The target is a chemotaxis protein from Enterobacteriaceae, possibly a single domain of it, and the binder is an antibody Fv.

Target sequence: MEFGTWIKKRIAGEEVTLGVPREKQNLNGLILEEAIAFHIAWRERWLTALRENKGHEFDVTQVSSDAVCQVGKWIYNEGATLANHPEYEHFRILHAKFHQCAGKIVALHQKGHFLDAFAAVSNDLMPLSEEVGLSLGALLEASQR

Starting design: VH: QVQLQESGPGLVKPSETLSLTCTVSGFSDSKLGSHWVRQAPGKGLEWLGVIFYGGSTFYNTPFTSRLTISVDTSKNQFSLKLSSVTAADTAVYYCARSDKGGIGHWGQGTLVTVSS VL: EIVLTQSPDFQSVTPKEKVTITCRASQSVIDGLHWYQQKPDQSPKLLIKHADELVSGIPSRFSGSGSGTDFTLTINSLEAEDAATYYCQQEYSFPLTFGQGTKLEIK

Predicted complex (target, then binder):
């Protein structure tokens, strides 16, 4: 399955296998399938908590930070050696926008603006989540050229 | 202008499933929250649930085992199914949409009577 | 679940007078409280959102105030067409809940 097609299905919640050997999806120690799975798990952890009315358990500053999650740590460490590829900066920017969006949603929920928070998940967060995944796939392809 | 119109049977037998459809027409942002609200004759408003784009749902507590809200984006519709109905489910049913806080867009409502 | 209690349940009022309707929440909803008008045989209409934000197209004689647990809807100079039932509704927590309603009639 192509990276782009697999990423769209996976980000949307489908349980599909990429079918590519691990060595062919390695970005300086970051494995594409594992990175996408981590991204989804991170996204779903706080979304599930918000659905259970536990938004107060999250720190908006931590959620907004693009450097704290495992993918973010890779971006500013092992991933930084890929900065000669324009796809690296594109991915970094999208990943940062995704975290900023998540932080704004958590802040809305903490204020009790639940309808606005969950509408923003649909309108803003989920499209950014897809773009983050697709940009990581594009970086992987560029790294193999 | 967004318009909402409820449709479905006006009479449902006890123990059967109440099924309604809301058709959204005019300019529509399908990413808004889509709600069902009901009002028994002479009574107040009772929120049933909401569905957001992407399928996330929230239901009022008494209805969690009987209520399903779903979306058909190809038809610009969302729907309600309420199983195992009784006379207590007789009400006017409204479909509605929320936008930037509050429930700002409402259908005209449709009376559903549960009777033998 | 957050219970909203409105007061009064019913009020008969004279045109041109000021009308005040209150809504008390069983716990703080911060400003996640909205007001609706429902005329006989009509669907509800959103008047005020987030406690004090007047919705576009709603007459300026309507206003809202309050935060936390105590909220007020005010009609500064009642018009005949304002005869209706008024509901508060909170969006602070699922399930969303409505107050029991306040019916206004014209003397």
């Amino acid at each position: 399955m192509e990276f782009g097609t697999w990423i769209k299905k996976r980000i949307a919640g489908e349980e599909v296998t990429l079918g590519v050997p691990r060595e062919k999806q390695n970005l300086n120690g970051l494995i594409l399938e594992e990175a996408i799975a981590f991204h989804i798990a991170w996204r779903e952890r706080w979304l599930t908590a918000l659905r259970e009315n536990k938004g107060h358990e999250f720190d908006v500053t931590q959620v907004s930070s693009d450097a704290v999650c495992q993918v973010g740590k890779w971006i500013y460490n092992e991933g930084a050696t890929l900065a000669n590829h324009p796809e690296y900066e594109h991915f970094r920017i999208l990943h940062a926008k995704f975290h900023q969006c998540a932080g704004k949603i958590v802040a809305l929920h903490q204020k009790g603006h639940f309808l606005d928070a969950f509408a923003a998940v649909s309108n803003d967060l989920m499209p950014l989540s897809e773009e983050v995944g697709l940009s990581l796939g594009a970086l992987l392809e560029a790294s193999q050229r | 202008q967004v318009q909402l119109q409820e449709s479905g049977p006006g009479l449902v037998k006890p123990s059967e499933t109440l099924s309604l459809t809301c058709t959204v027409s005019g300019f529509s942002d399908s990413k808004l929250g889509s709600h069902w609200v009901r009002q028994a004759p002479g009574k107040g408003l009772e929120w049933l649930g909401v569905i957001f784009y992407g399928g996330s749902t929230f239901y009022n507590t008494p209805f969690t085992s009987r209520l399903t809200i779903s979306v058909d984006t190809s038809k610009n519709q969302f729907s309600l199914k309420l199983s195992s109905v009784t006379a207590a489910d007789t009400a006017v049913y409204y479909c509605a949409r929320s936008d930037k806080g509050g429930i700002g867009h409402w259908g005209q409502g449709t009376l559903v009577t549960v009777s033998s | 679940e957050i219970v909203l209690t409105q007061s009064p349940d019913f009020q008969s009022v004279t045109p041109k007078e000021k009308v005040t309707i209150t809504c008390r929440a069983s716990q703080s909803v911060i400003d996640g409280l909205h007001w609706y008008q429902q005329k006989p045989d009509q669907s509800p209409k959103l008047l005020i959102k987030h406690a004090d934000e007047l919705v576009s197209g709603i007459p300026s004689r309507f206003s809202g105030s309050g935060s936390g647990t105590d909220f007020t809807l005010t009609i500064n100079s009642l018009e005949a067409e304002d005869a209706a039932t008024y509901y508060c509704q909170q969006e602070y927590s699922f399930p969303l809940t409505f107050g029991q309603g306040t019916k206004l009639e014209i003397k």

Residues are numbered sequentially along each chain rather than by an antibody scheme. The site on the target is a mostly helical stretch from H109 to N123, with G112 and H113 in a loop, together with R51 and N53 from earlier in the chain. It offers hydrophobic side chains, including F114, L115 and F118, among polar and charged ones. All structures and outcomes here are computed predictions, and none has been measured experimentally.

Each step tests a mutation on the running best, which at first is the starting design.

## Step 1: VH F58→N

VH F58→N, in CDR-H2, sharply decreases predicted affinity and is dropped. The phenylalanine rests against target R51 and F118, whereas the asparagine variant cannot be placed on the target with confidence. Its contacts are therefore unknown, but a small polar amide is probably a poor substitute for a ring beside an arginine and another aromatic.

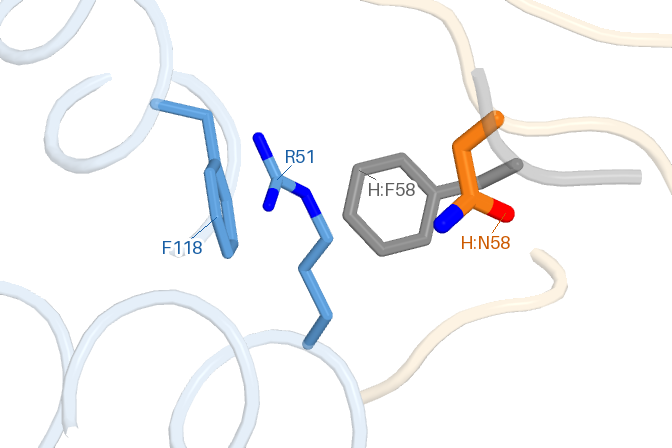
VH F58→N near target R51 and F118, with the old side chain gray, the new one orange and target residues blue. In every panel, a dashed line is a polar contact in that particular model; only those that persist from model to model count as bonds in the text.

## Step 2: VH S98→G

With VH S98→G in CDR-H3, predicted affinity is essentially unchanged, and serine stays. Serine only grazes target L115 and glycine makes no lasting contact, so there seems to be little to lose.

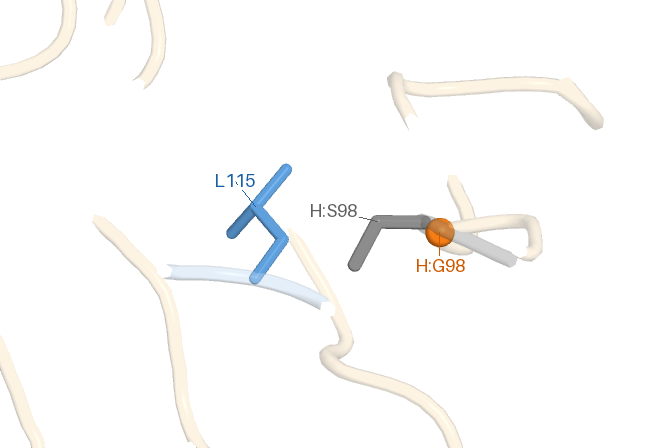
VH S98→G beside target L115.

## Step 3: VH S98→D

VH S98→D comes out about level with the running best and is not kept. Aspartate sits more fully against target L115 than serine does, but a charged group presumably gains little from touching a hydrocarbon side chain.

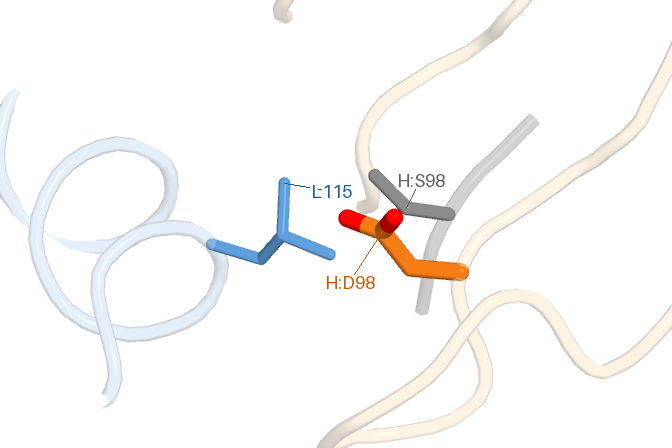
VH S98→D beside target L115.

## Step 4: VH T57→K

VH T57→K, in CDR-H2, leaves predicted affinity about the same, so the starting design remains the running best. Neither residue touches the target consistently. VH F52 picks up a contact with target L115, with no evident benefit.

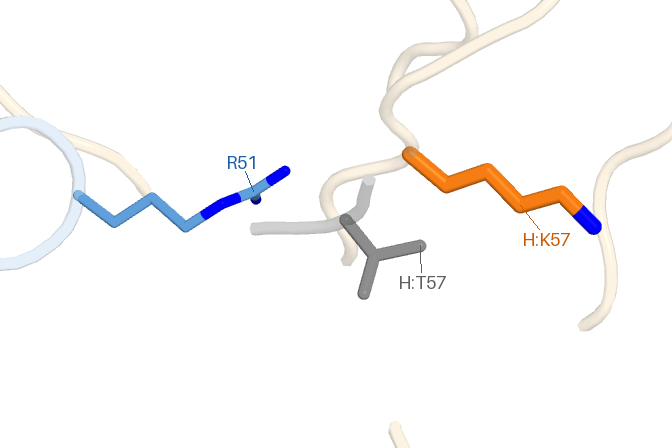
VH T57→K, shown with target R51.

## Step 5: VL F94→S

VL F94→S, in CDR-L3, greatly increases predicted affinity and gives a new running best. The phenylalanine lies against target F114, L115 and F118. Serine retains only F114 of these, but its backbone forms a hydrogen bond to target N53.

Other binder residues gain contacts too: VH F52 reaches target L115, while VH F58 and VL E91 meet target F114. The bulky ring may have been keeping its neighbours from settling onto the hydrophobic patch.

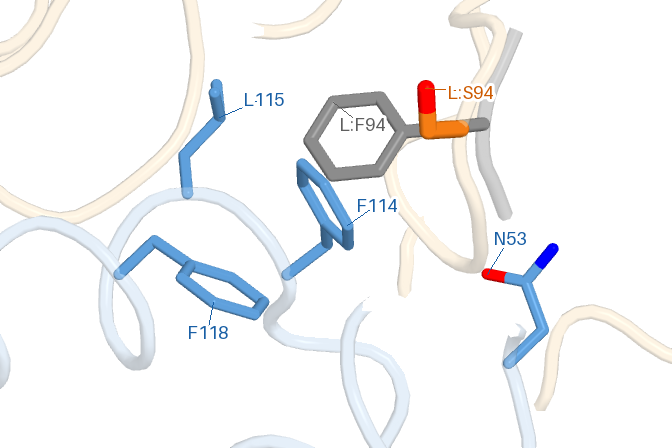
VL F94→S among target N53, F114, L115 and F118.

## Step 6: VH F52→L

The CDR-H2 mutation VH F52→L is far inferior by the score and is discarded. Phenylalanine spans target L115, F118 and A119, while leucine reaches only F118. Hydrogen bonds also disappear between VL E91 and the backbone of target F114, and between the VL S94 backbone and target N53. Leucine is hydrophobic too, so the ring's breadth is probably what helps seat the two chains.

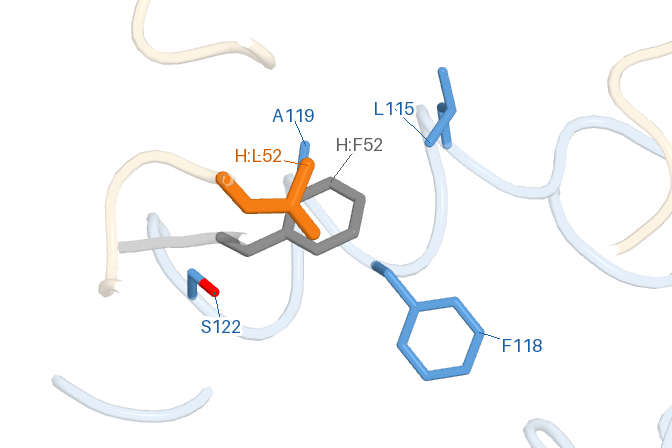
VH F52→L with target L115, F118, A119 and S122.

## Step 7: VL I30→V

With VL I30→V in CDR-L1, predicted affinity increases, and the mutation joins VL S94 in the running best. Both side chains lean on target K111, though valine is one carbon smaller. Elsewhere, VL E91 is no longer close to target D116. Both are negatively charged, so a small shift that eases their repulsion could explain the gain.

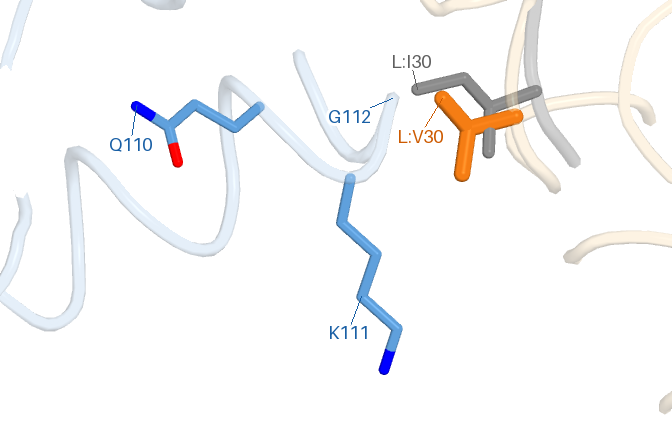
VL I30→V beside target Q110, K111 and G112.

## Step 8: VL L96→I

VL L96→I, in CDR-L3, decreases predicted affinity, so leucine stays. Either isomer touches target L115, but with isoleucine VL E91 is again near target D116. Branching closer to the backbone may nudge the loop enough to restore that repulsion.

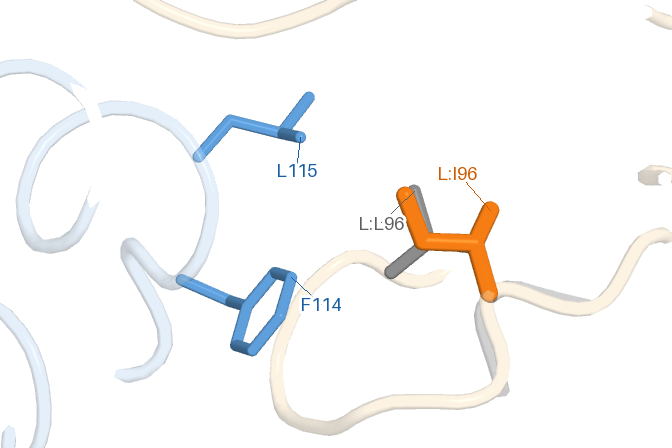
VL L96→I beside target F114 and L115.

## Step 9: VL Y92→M

VL Y92→M, also in CDR-L3, is superior by the score and is carried forward. Tyrosine and methionine both lie against target G112, so the contacts do not explain the gain. A flexible side chain may simply fit this loop more easily than a rigid ring.

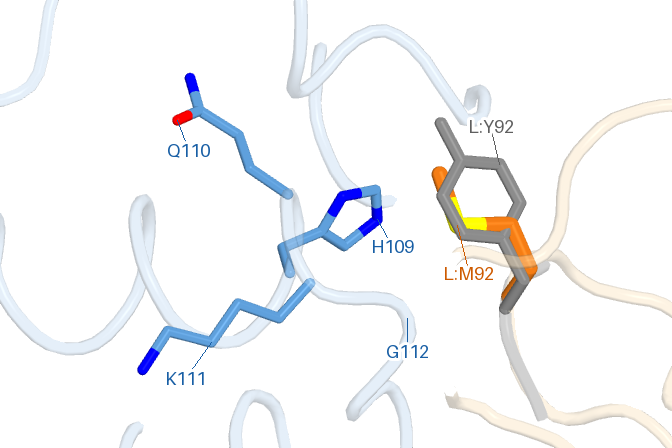
VL Y92→M with target H109, Q110, K111 and G112.

## Step 10: VH F58→M

After VH F58→M, predicted affinity decreases steeply, and the running best stands. Methionine touches target R51, F114 and F118, just as phenylalanine does. The losses lie elsewhere: VH F52 parts from target L115, VL L96 parts from target F114, and the VH T57 backbone loses the hydrogen bond it now makes to target R51. The flat ring seems to support the surrounding interface in a way that a flexible chain cannot.

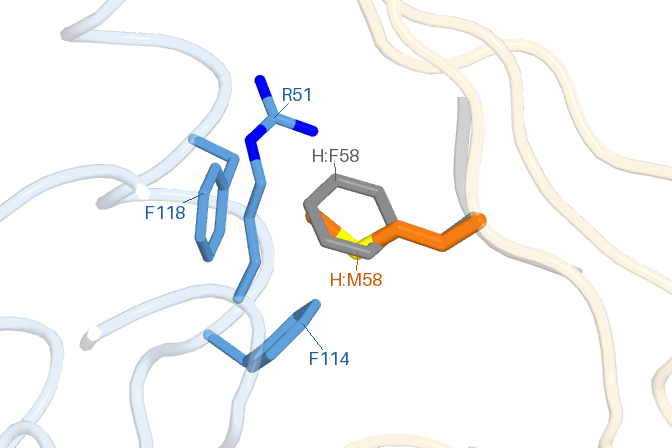
VH F58→M with target R51, F114 and F118.

## Step 11: VL E91→D

VL E91→D, in CDR-L3, is far inferior by the score and is set aside. Glutamate lies along target H113, F114 and L115, and its side chain hydrogen-bonds to the backbone of the latter two. Aspartate keeps only the contact with L115 and a backbone-to-backbone hydrogen bond with F114. The charge is the same, so the likely problem is reach: one carbon shorter, the side chain no longer bonds to the target backbone.

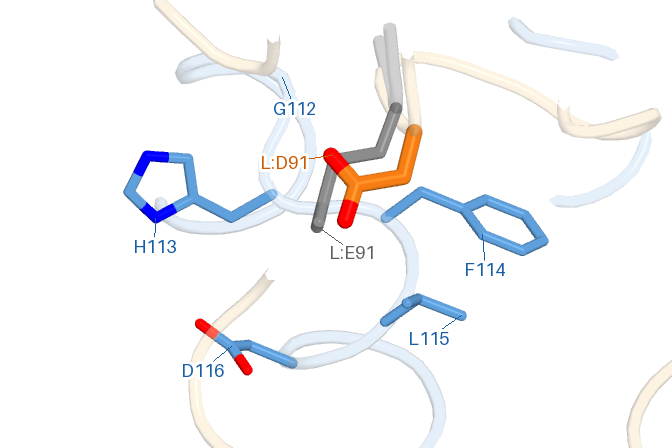
VL E91→D with target G112, H113, F114, L115 and D116.

## Step 12: VH F58→D

VH F58→D brings a large decrease in predicted affinity and is not kept. Although aspartate could in principle pair with target R51, it only brushes R51 and F114 and leaves F118 altogether. VH S56 and T57 lose their hydrogen bonds to R51, and VH F52 loses target L115. New contacts, from VH F52 to target S122 and a hydrogen bond from VL Q27 to target N53, apparently cannot make up for the missing ring.

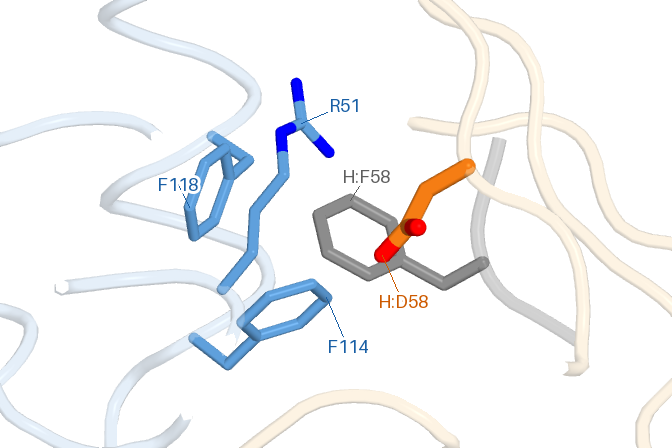
VH F58→D with target R51, F114 and F118.

## Step 13: VH F58→Y

By the score, VH F58→Y is far inferior, and phenylalanine stays. Tyrosine preserves the packing against target R51, F114 and F118 and adds a hydrogen bond to R51. However, the hydrogen bonds from VH S56 and T57 to R51 vanish, as does that from VL S94 to target N53. Accommodating the extra hydroxyl probably disturbs a polar network worth more than the new bond.

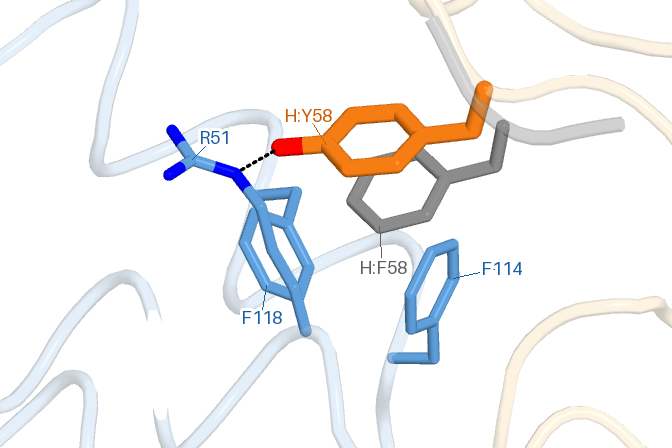
VH F58→Y with target R51, F114 and F118.

## Step 14: VH H35→Y

VH H35→Y, in CDR-H1, strongly decreases predicted affinity and is dropped. Both rings contact target L115, but with tyrosine VL L96 loses target F114 and VL E91 again approaches the like charge of target D116. The larger ring may push CDR-L3 out of position.

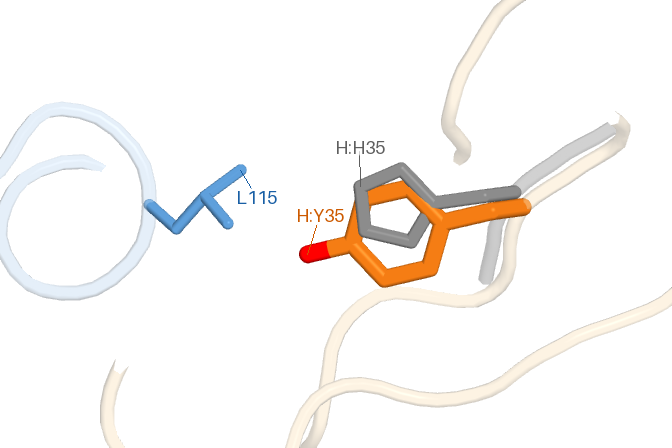
VH H35→Y beside target L115.

## Step 15: VL S94→F

VL S94→F restores the starting residue, and predicted affinity decreases markedly, so serine is retained. The ring touches target F114 and F118, but the backbone hydrogen bond to target N53 is gone. VH F52 also loses target L115, and VH S56 and T57 release target R51. This supports the reading from step 5 that bulk here hinders the neighbours.

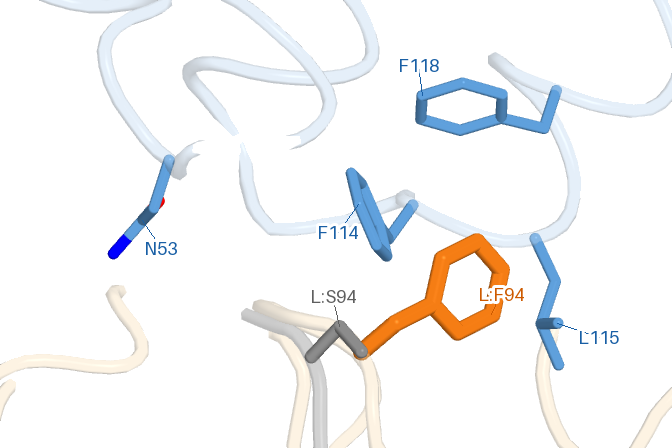
VL S94→F among target N53, F114, L115 and F118.

## What this target wants

The overall best design carries VL I30→V/Y92→M/F94→S, with VH unchanged. It is far superior to the start by the score, and its interface is predicted with confidence.

Final design: VH: QVQLQESGPGLVKPSETLSLTCTVSGFSDSKLGSHWVRQAPGKGLEWLGVIFYGGSTFYNTPFTSRLTISVDTSKNQFSLKLSSVTAADTAVYYCARSDKGGIGHWGQGTLVTVSS VL: EIVLTQSPDFQSVTPKEKVTITCRASQSVVDGLHWYQQKPDQSPKLLIKHADELVSGIPSRFSGSGSGTDFTLTINSLEAEDAATYYCQQEMSSPLTFGQGTKLEIK

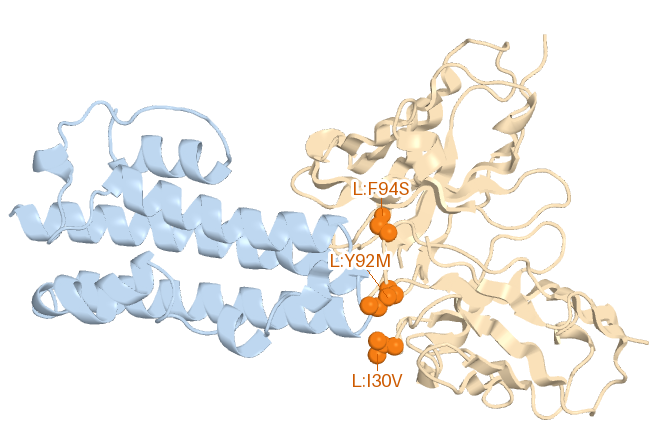
The final complex, with the target pale blue, the binder pale orange and the side chains of VL I30→V/Y92→M/F94→S as orange spheres.

The predictions favor a close fit around target F114, L115 and F118, supplied by phenylalanines at VH 52 and 58, histidine at VH 35 and leucine at VL 96. Hydrogen bonds frame this core: VL 91 needs the length of glutamate to reach the target backbone, VH S56 and the T57 backbone hold target R51, and the VL S94 backbone meets target N53. On VL, trimmer side chains are favored at three positions, with serine at 94 bringing the largest gain, and valine at 30 and methionine at 92 adding to it.

The predictions argue against a bulky ring at VL 94, tyrosine at VH 35 and, more tentatively, changes that bring VL E91 near target D116. Even conservative swaps in the core, such as VH F58→Y or VL E91→D, are costly, whereas the substitutions tried at VH 57 and 98 make little difference.